# Shaping a nanobody against RaiA

A proline lodged within a helix marks this site on the ribosome-associated translation inhibitor RaiA from Candidatus Doudnabacteria. Its ring offers a small nonpolar surface among charged neighbours.

The target sequence is: MKIAIKGTNLQLTSSIKQYVEEKVGNLDKYLKHVIEAKVELEKDRHHHTGDVMRAEVMLVLGSKILRADASSEDIFASVDLVIPKLKEQISKFKDKRETLKRRGARSAKKKF

The starting binder, a 115-residue nanobody, is: EVQLVESGGGLVQAGESLRLSCAASGSIADATMVGWYRQPPGKQREGVAAIYSGTIKDYAESVKGRFAISKANAKNTVYLQMNSLRPEDTAVYYCKVMRGIKSYWGQGTQVTVSS

Folding the sequences together gives this model.
Amino acid sequence: MKIAIKGTNLQLTSSIKQYVEEKVGNLDKYLKHVIEAKVELEKDRHHHTGDVMRAEVMLVLGSKILRADASSEDIFASVDLVIPKLKEQISKFKDKRETLKRRGARSAKKKF
Amino acid sequence: EVQLVESGGGLVQAGESLRLSCAASGSIADATMVGWYRQPPGKQREGVAAIYSGTIKDYAESVKGRFAISKANAKNTVYLQMNSLRPEDTAVYYCKVMRGIKSYWGQGTQVTVSS
Repeated sequence: MKIAIKGTNLQLTSSIKQYVEEKVGNLDKYLKHVIEAKVELEKDRHHHTGDVMRAEVMLVLGSKILRADASSEDIFASVDLVIPKLKEQISKFKDKRETLKRRGARSAKKKF
Repeated sequence: EVQLVESGGGLVQAGESLRLSCAASGSIADATMVGWYRQPPGKQREGVAAIYSGTIKDYAESVKGRFAISKANAKNTVYLQMNSLRPEDTAVYYCKVMRGIKSYWGQGTQVTVSS
């Protein structure tokens, strides 16, 4: 899986990059044909307390995008939080694909 | 393989409370998520409340401040405390557990809120 990481108001240390690559890379076992994972890590400039660290992950599957985000006090924790949300999007995508596959087979009998 | 059984539904008047329970046949401590969904009459199933990675709670905007999700890992049970119920909360309520990316659903419990 190709992983692209962008930081906004936040220094991308090697520790952060390695953590993201490990956590996002492990999603390969659930979803094939991911062209790229786009990761945005951001510190909120306008607030200095609370959940100011945001992580967003977009899995690019050609014309389809699966996305999740999470915020917390700590960027590593935000990465942890985004992973189960993204797994839910993967599950939903696979379920929808199965439904369309069944409909597609039936629709092939009714081609124009 | 996880079987889920919901209970605690029923008929109540607006403003009253109900507590739903969802008993799981296996461990929920390591679940990717546990949650509650509902299907109002004639509508699609919608998310109500979830716990991600055992600790992070997320709520639909329409129930925020009125509903509270919790889980008891020792009992393999998920709860939904529903306070200040409204007629719009009338639905079949479903429990969901995810392990990895695989989802398991209960058969649902009816909640009916009369005005």

All structures and binding effects here are computed, and none has been measured. Numbering runs sequentially along each chain and follows no antibody scheme.

In the starting model, binder Thr32 in the CDR1 loop and Tyr52 in CDR2 meet that proline, target Pro84. Binder Tyr37, Tyr52 and Lys96 make polar contacts with target Glu88, while CDR3 reaches target Tyr30 and Ser91. Each variant is made from the best binder so far, called the working design.

## 1. D58S+M98Q

Computationally, the binder carrying D58S+M98Q binds less well than the starting design. Binder Asp58 in CDR2 only grazes target Lys85, whereas Met98 in CDR3 lies against target Lys87 and Glu88. The variant has no reliable pose. A polar amide may suit the carbon stems of those target residues less well than methionine does.

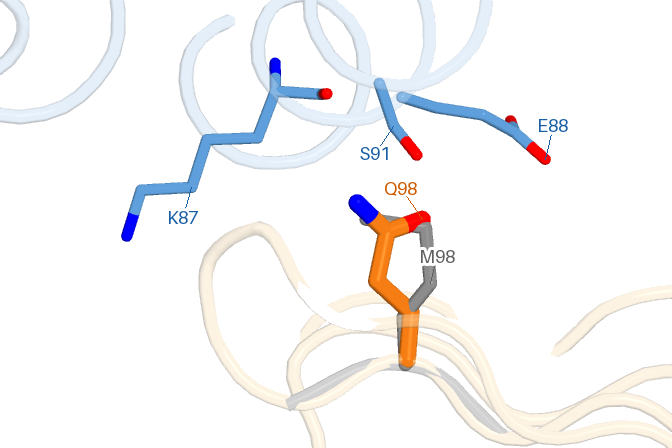
M98Q is laid onto the earlier pose, with the old side chain gray, the new one orange, and target Lys87, Glu88 and Ser91 blue. These views use one predicted model apiece and draw its polar contacts as dashes; the text goes by what most predictions agree on, which may be fewer bonds.

## 2. S53G+I101T

The S53G+I101T variant's predicted affinity sinks below that of the working design. Binder Ser53 in CDR2 scarcely reaches target Pro84, but Ile101 in CDR3 nestles among target Tyr30, Lys87, Ile90 and Lys94. No dependable pose emerges after the changes. Threonine offers less nonpolar surface, and glycine may loosen CDR2.

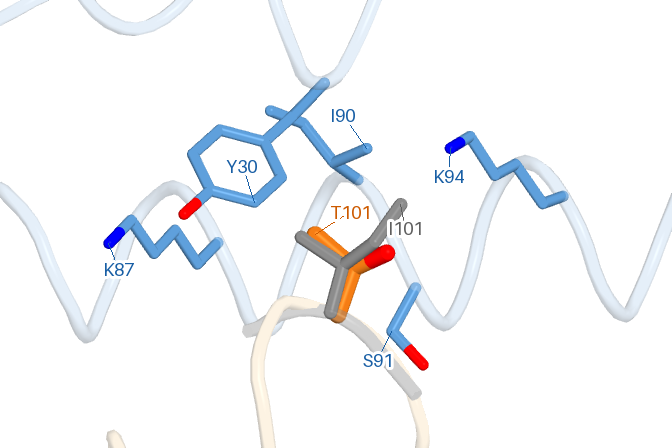
I101T is shown among target Tyr30, Lys87, Ile90 and Lys94.

## 3. T32I+M33Y

Swapping in T32I+M33Y is expected to weaken binding. In the binder's CDR1, Thr32 rests on target Pro84 and Lys87, while Met33 brushes target Glu88. Both replacements add bulk and might crowd the helix, although the variant's placement is too uncertain to show this.

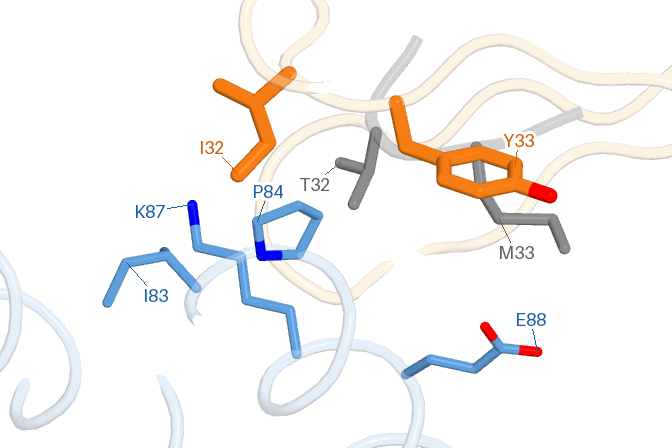
T32I+M33Y is shown beside target Pro84, Lys87 and Glu88.

## 4. S53E+I101N

In the calculations, S53E+I101N compares unfavorably with the working design. The model cannot place this binder with confidence. Asparagine would bring an amide to where binder Ile101 meets target Tyr30 and Ile90, plausibly a poor match. The new charge at binder position 53, near target Pro84, could also contribute.

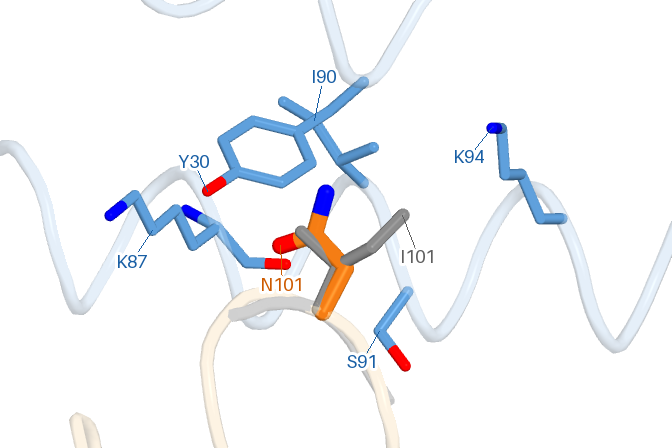
I101N is laid onto the earlier pose near target Tyr30, Lys87 and Ile90.

## 5. G100D+S103H

With G100D+S103H, modelled affinity falls below that of the working design. In CDR3, binder Gly100 skims target Tyr30 and Lys87, and binder Ser103 hydrogen-bonds to target Ser91. The new contacts are unresolved, but aspartate may restrict the loop, and histidine may not fit where a small hydroxyl does.

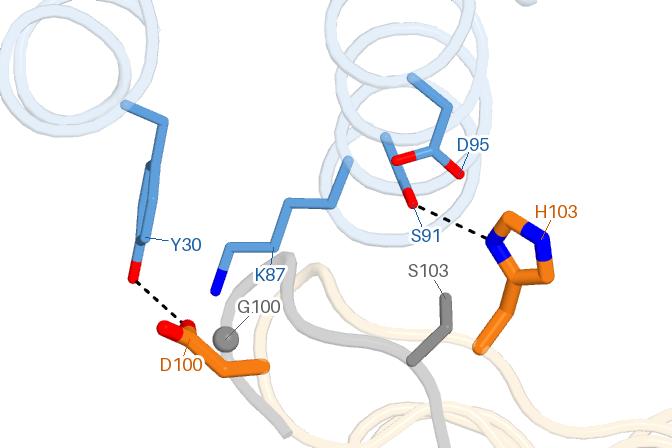
G100D+S103H is shown with target Tyr30, Lys87, Ser91 and Asp95.

## 6. M98L+I101L

Introducing M98L+I101L is predicted to leave a weaker binder. Both original CDR3 side chains lean on target Lys87. Their replacements remain hydrophobic, yet no trustworthy pose results, which suggests that shape matters at one or both positions. The starting sequence remains the working design.

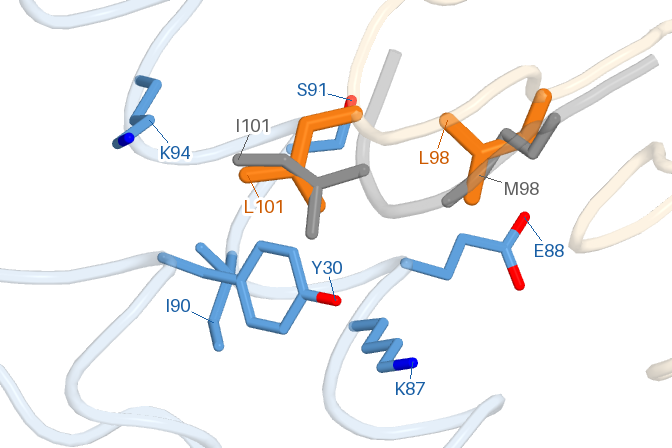
M98L+I101L is shown against target Tyr30, Lys87, Glu88 and Ile90.

## 7. Y52V+G100E

Computationally, the binder carrying Y52V+G100E binds far better than the working design. The pose shifts. Binder Tyr52 had covered target Pro84, Lys85 and Glu88, hydrogen-bonding to the last, whereas the smaller Val52 sits against target Asp80, Leu81 and Pro84. Where glycine offered little, binder Glu100 forms a salt bridge with target Lys29 and both touches and hydrogen-bonds to target Tyr30.

Elsewhere, binder Thr32 gains a hydrogen bond to target Lys87, and binder Met33 and Ile56 reach target Pro84 and Ala77, respectively. In exchange, binder Tyr37 loses its bond to target Glu88, and binder Ile101 leaves target Ile90 and Lys94. Valine may let CDR2 settle against the helix while glutamate secures CDR3, but their contributions cannot be separated. Both changes are carried forward.

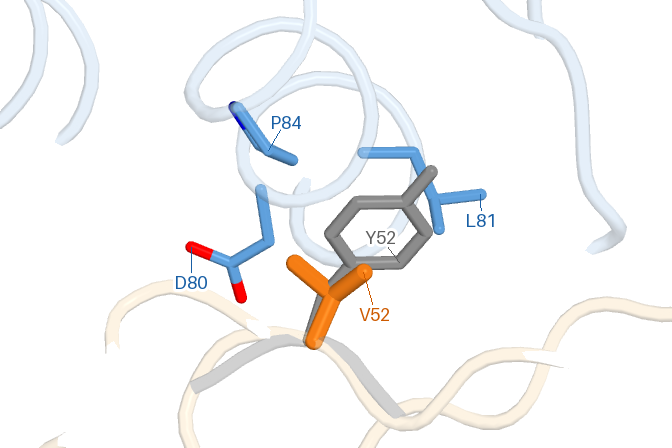
Y52V is shown by target Asp80, Leu81 and Pro84, with the old binder laid onto the new pose.

## 8. I56V+E100K

The I56V+E100K variant's predicted affinity drops below that of the new working design. Binder Val56 keeps isoleucine's contacts with target Ala77, Asp80 and Leu81. Binder Lys100 still touches target Tyr30, but loses the hydrogen bond to it and the salt bridge to target Lys29. Charge reversal therefore seems the likelier cause, though the smaller valine may share the blame.

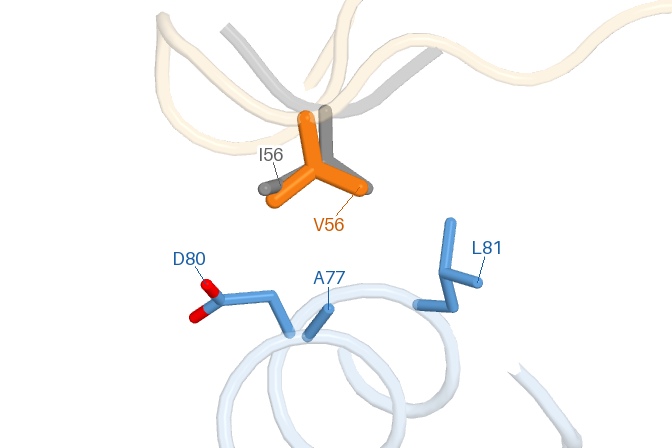
I56V is shown beside target Ala77, Asp80 and Leu81.

## 9. T32F+K96T

Swapping in T32F+K96T is expected to weaken binding greatly, and yields no convincing pose. Phenylalanine lacks the hydroxyl of binder Thr32, which hydrogen-bonds to target Lys87, and needs much more room by target Pro84. In CDR3, a neutral threonine cannot replace the salt bridge from binder Lys96 to target Glu88.

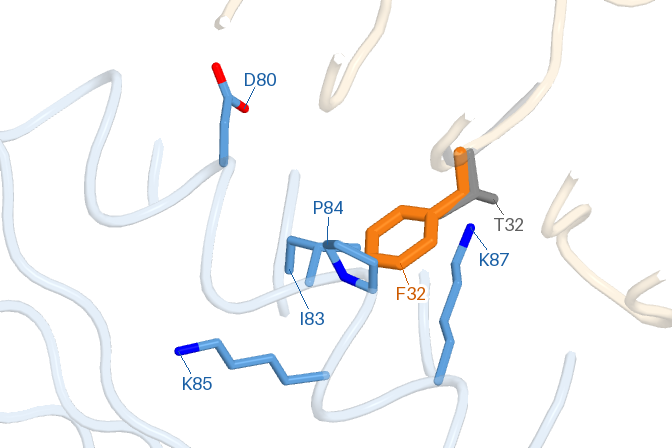
T32F is laid onto the earlier pose near target Asp80, Pro84 and Lys87.

## 10. I101N+S103N

In the calculations, I101N+S103N compares very unfavorably with the working design. Before the changes, binder Ile101 lies against target Tyr30, Lys87 and Ser91, and binder Ser103, in the shifted pose, hydrogen-bonds to target Glu88. Afterwards the binding geometry is uncertain. Lost hydrophobic packing and a displaced hydrogen bond are both plausible costs.

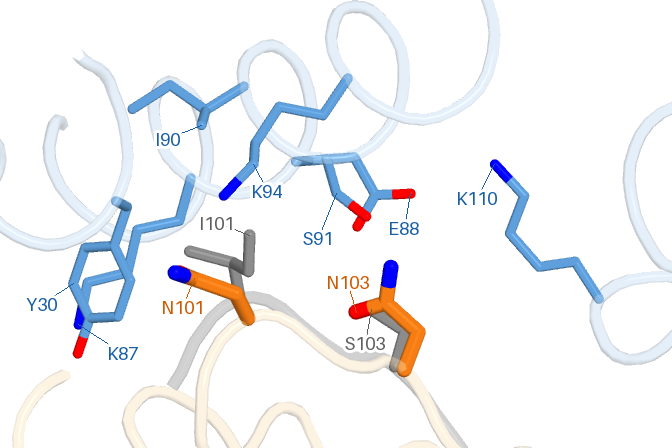
I101N+S103N is laid onto the earlier pose by target Tyr30, Lys87, Glu88 and Ser91.

## 11. I56T+D58W

With I56T+D58W, modelled affinity rises above that of the working design. Binder Thr56 preserves the packing against target Ala77, Asp80 and Leu81 and adds a hydrogen bond to that aspartate. Binder Trp58 touches target Leu81 as Asp58 did, but an aromatic ring probably suits leucine better than a carboxylate does. A salt bridge also appears between binder Lys102 and target Asp95. Either CDR2 change could supply the gain, and both join the working design.

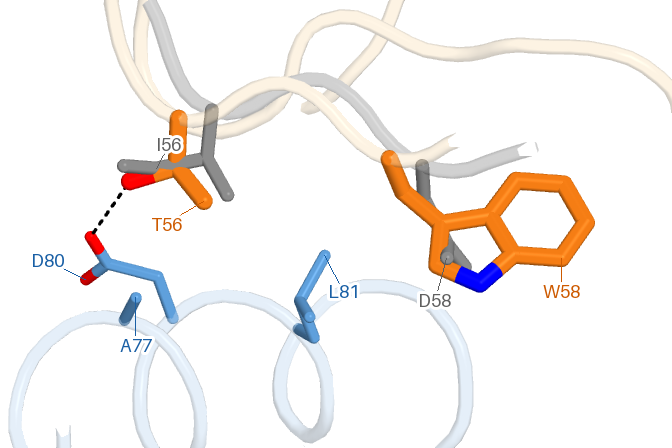
I56T+D58W is shown with target Ala77, Asp80 and Leu81.

## 12. V52Y+E100G

Introducing V52Y+E100G is predicted to leave a much weaker binder. Restoring these starting residues removes valine from target Asp80, Leu81 and Pro84, and glutamate from target Tyr30. No reliable pose remains, so binder Thr56 and Trp58 apparently cannot compensate for losing the pair.

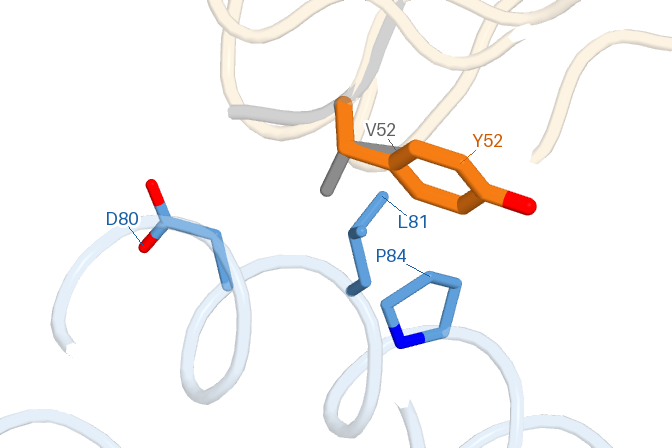
V52Y is laid onto the earlier pose beside target Asp80, Leu81 and Pro84.

## 13. E100L+I101Y

Computationally, the binder carrying E100L+I101Y binds far less well than the working design. Its placement is unresolved. Leucine's side chain cannot reproduce the hydrogen bond from binder Glu100 to target Tyr30, and tyrosine may be too large for the space among target Tyr30, Lys87 and Ser91.

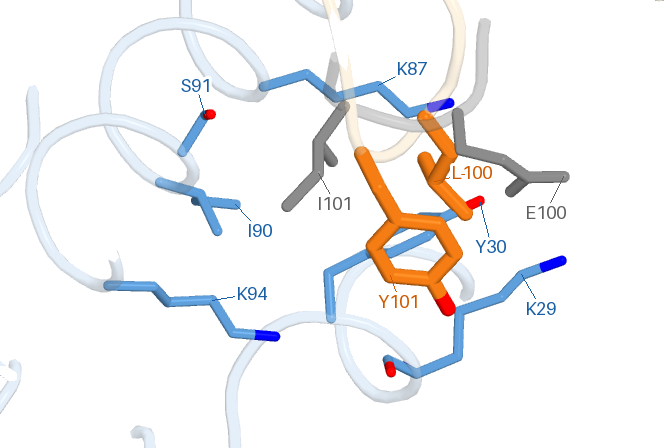
E100L+I101Y is laid onto the earlier pose near target Lys29, Tyr30, Lys87 and Ser91.

## 14. T32V+T56S

The T32V+T56S variant's predicted affinity sinks far below that of the working design. Binder Val32 still touches target Pro84 and Lys87 but loses the hydrogen bond to the lysine. Binder Ser56 keeps its bond to target Asp80 but no longer reaches target Ala77 or Leu81. The bridge from binder Lys102 to target Asp95 also disappears. One threonine gives up its hydroxyl and the other its methyl group, and either loss may matter.

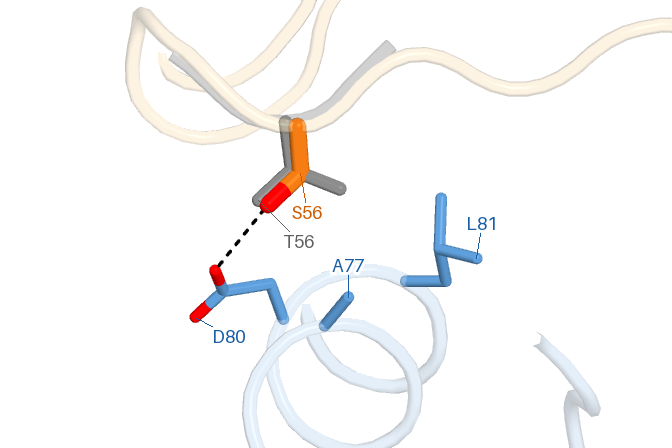
T56S is shown next to target Ala77, Asp80 and Leu81.

## 15. T56L+S103R

Swapping in T56L+S103R is expected to weaken binding sharply. Binder Leu56 retains target Ala77 and Leu81 but loses both packing and hydrogen bonding with target Asp80. Binder Arg103 replaces serine's hydrogen bond to target Glu88 with salt bridges to target Glu88 and Asp95 and a hydrogen bond to target Ser91.

Meanwhile, binder Met33 leaves target Pro84, and binder Lys102 loses target Asp95, perhaps through competition with the arginine. The attractive new contacts apparently fail to repay these losses.

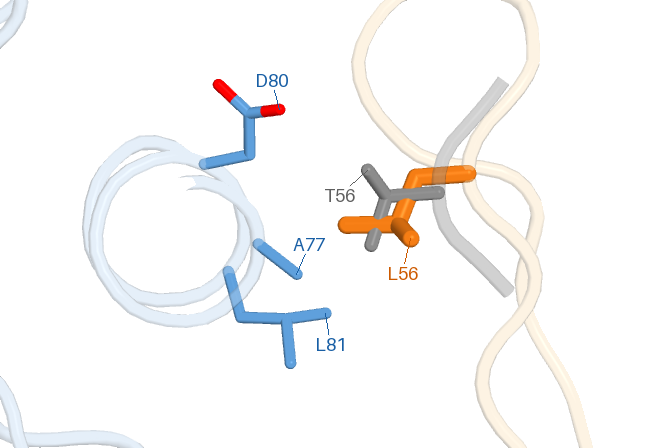
T56L is shown against target Ala77, Asp80 and Leu81.

## 16. T32V+I101R

In the calculations, T32V+I101R binds much more poorly than the working design, and no dependable pose emerges. Valine again removes the hydroxyl beside target Lys87. Arginine would bring a long, positive side chain toward that same lysine, where binder Ile101 offers compact nonpolar packing.

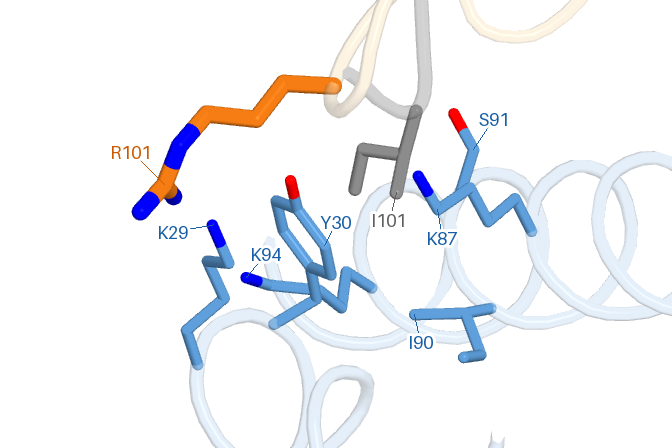
I101R is laid onto the earlier pose among target Tyr30, Lys87, Ser91 and Lys94.

## 17. T56L+I101D

With T56L+I101D, modelled affinity falls far below that of the working design. The variant cannot be placed reliably. Leucine has no hydroxyl to offer target Asp80, and aspartate may be costly to bury beside target Tyr30, even with target Lys87 nearby. Neither change is kept.

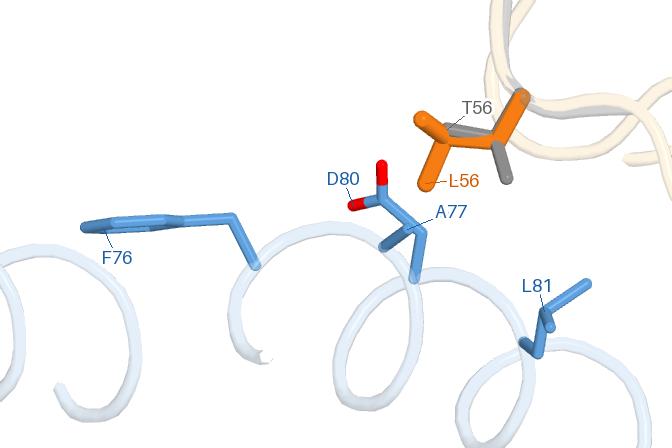
T56L is laid onto the earlier pose near target Phe76, Ala77, Asp80 and Leu81.

## What the target wants from a binder

The best design is variant 11, which carries Y52V+I56T+D58W+G100E and is predicted to bind far better than the start.

Its sequence is: EVQLVESGGGLVQAGESLRLSCAASGSIADATMVGWYRQPPGKQREGVAAIVSGTTKWYAESVKGRFAISKANAKNTVYLQMNSLRPEDTAVYYCKVMREIKSYWGQGTQVTVSS

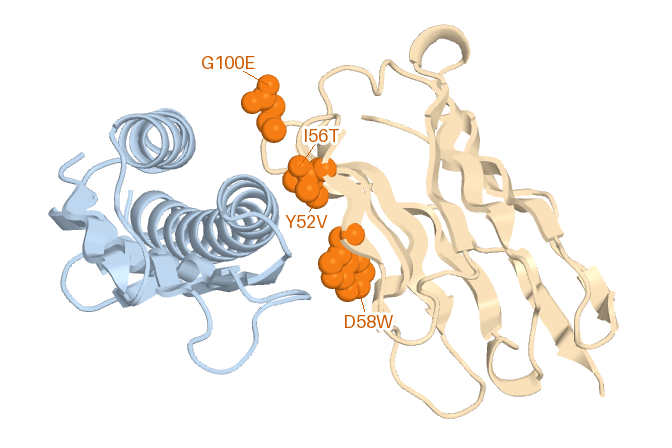
The final complex shows the target in pale blue and the binder in pale orange, with side chains that differ from the start as orange spheres.

This confidently modelled interface follows the helical surface around target Pro84. In the binder's CDR2, the predictions favor compact Val52 against the proline, Thr56 both packing and hydrogen-bonding at target Asp80, and aromatic Trp58 on target Leu81. In CDR1, they favor small, polar Thr32 beside target Lys87, with nonpolar Met33 on the proline.

In the binder's CDR3, they favor Glu100 as a hydrogen-bond partner for target Tyr30, and hydrophobic Met98 and Ile101 against target Lys87, with the isoleucine's backbone bonded to target Ser91. Binder Lys96 and Ser103 supply a positive charge and a small polar group for target Glu88. Binder Lys102 and framework Lys64 form salt bridges with target Asp95 and Asp51, respectively, though neither lysine is varied.

The predictions disfavor bulky residues at binder position 32, losing either threonine's combination of packing and hydrogen bonding, and replacing binder Ile101, even with leucine. Because every change is tested with a partner, these single-position preferences remain inferences. Together they favor closely fitting nonpolar side chains on the helix, flanked by well-placed polar groups.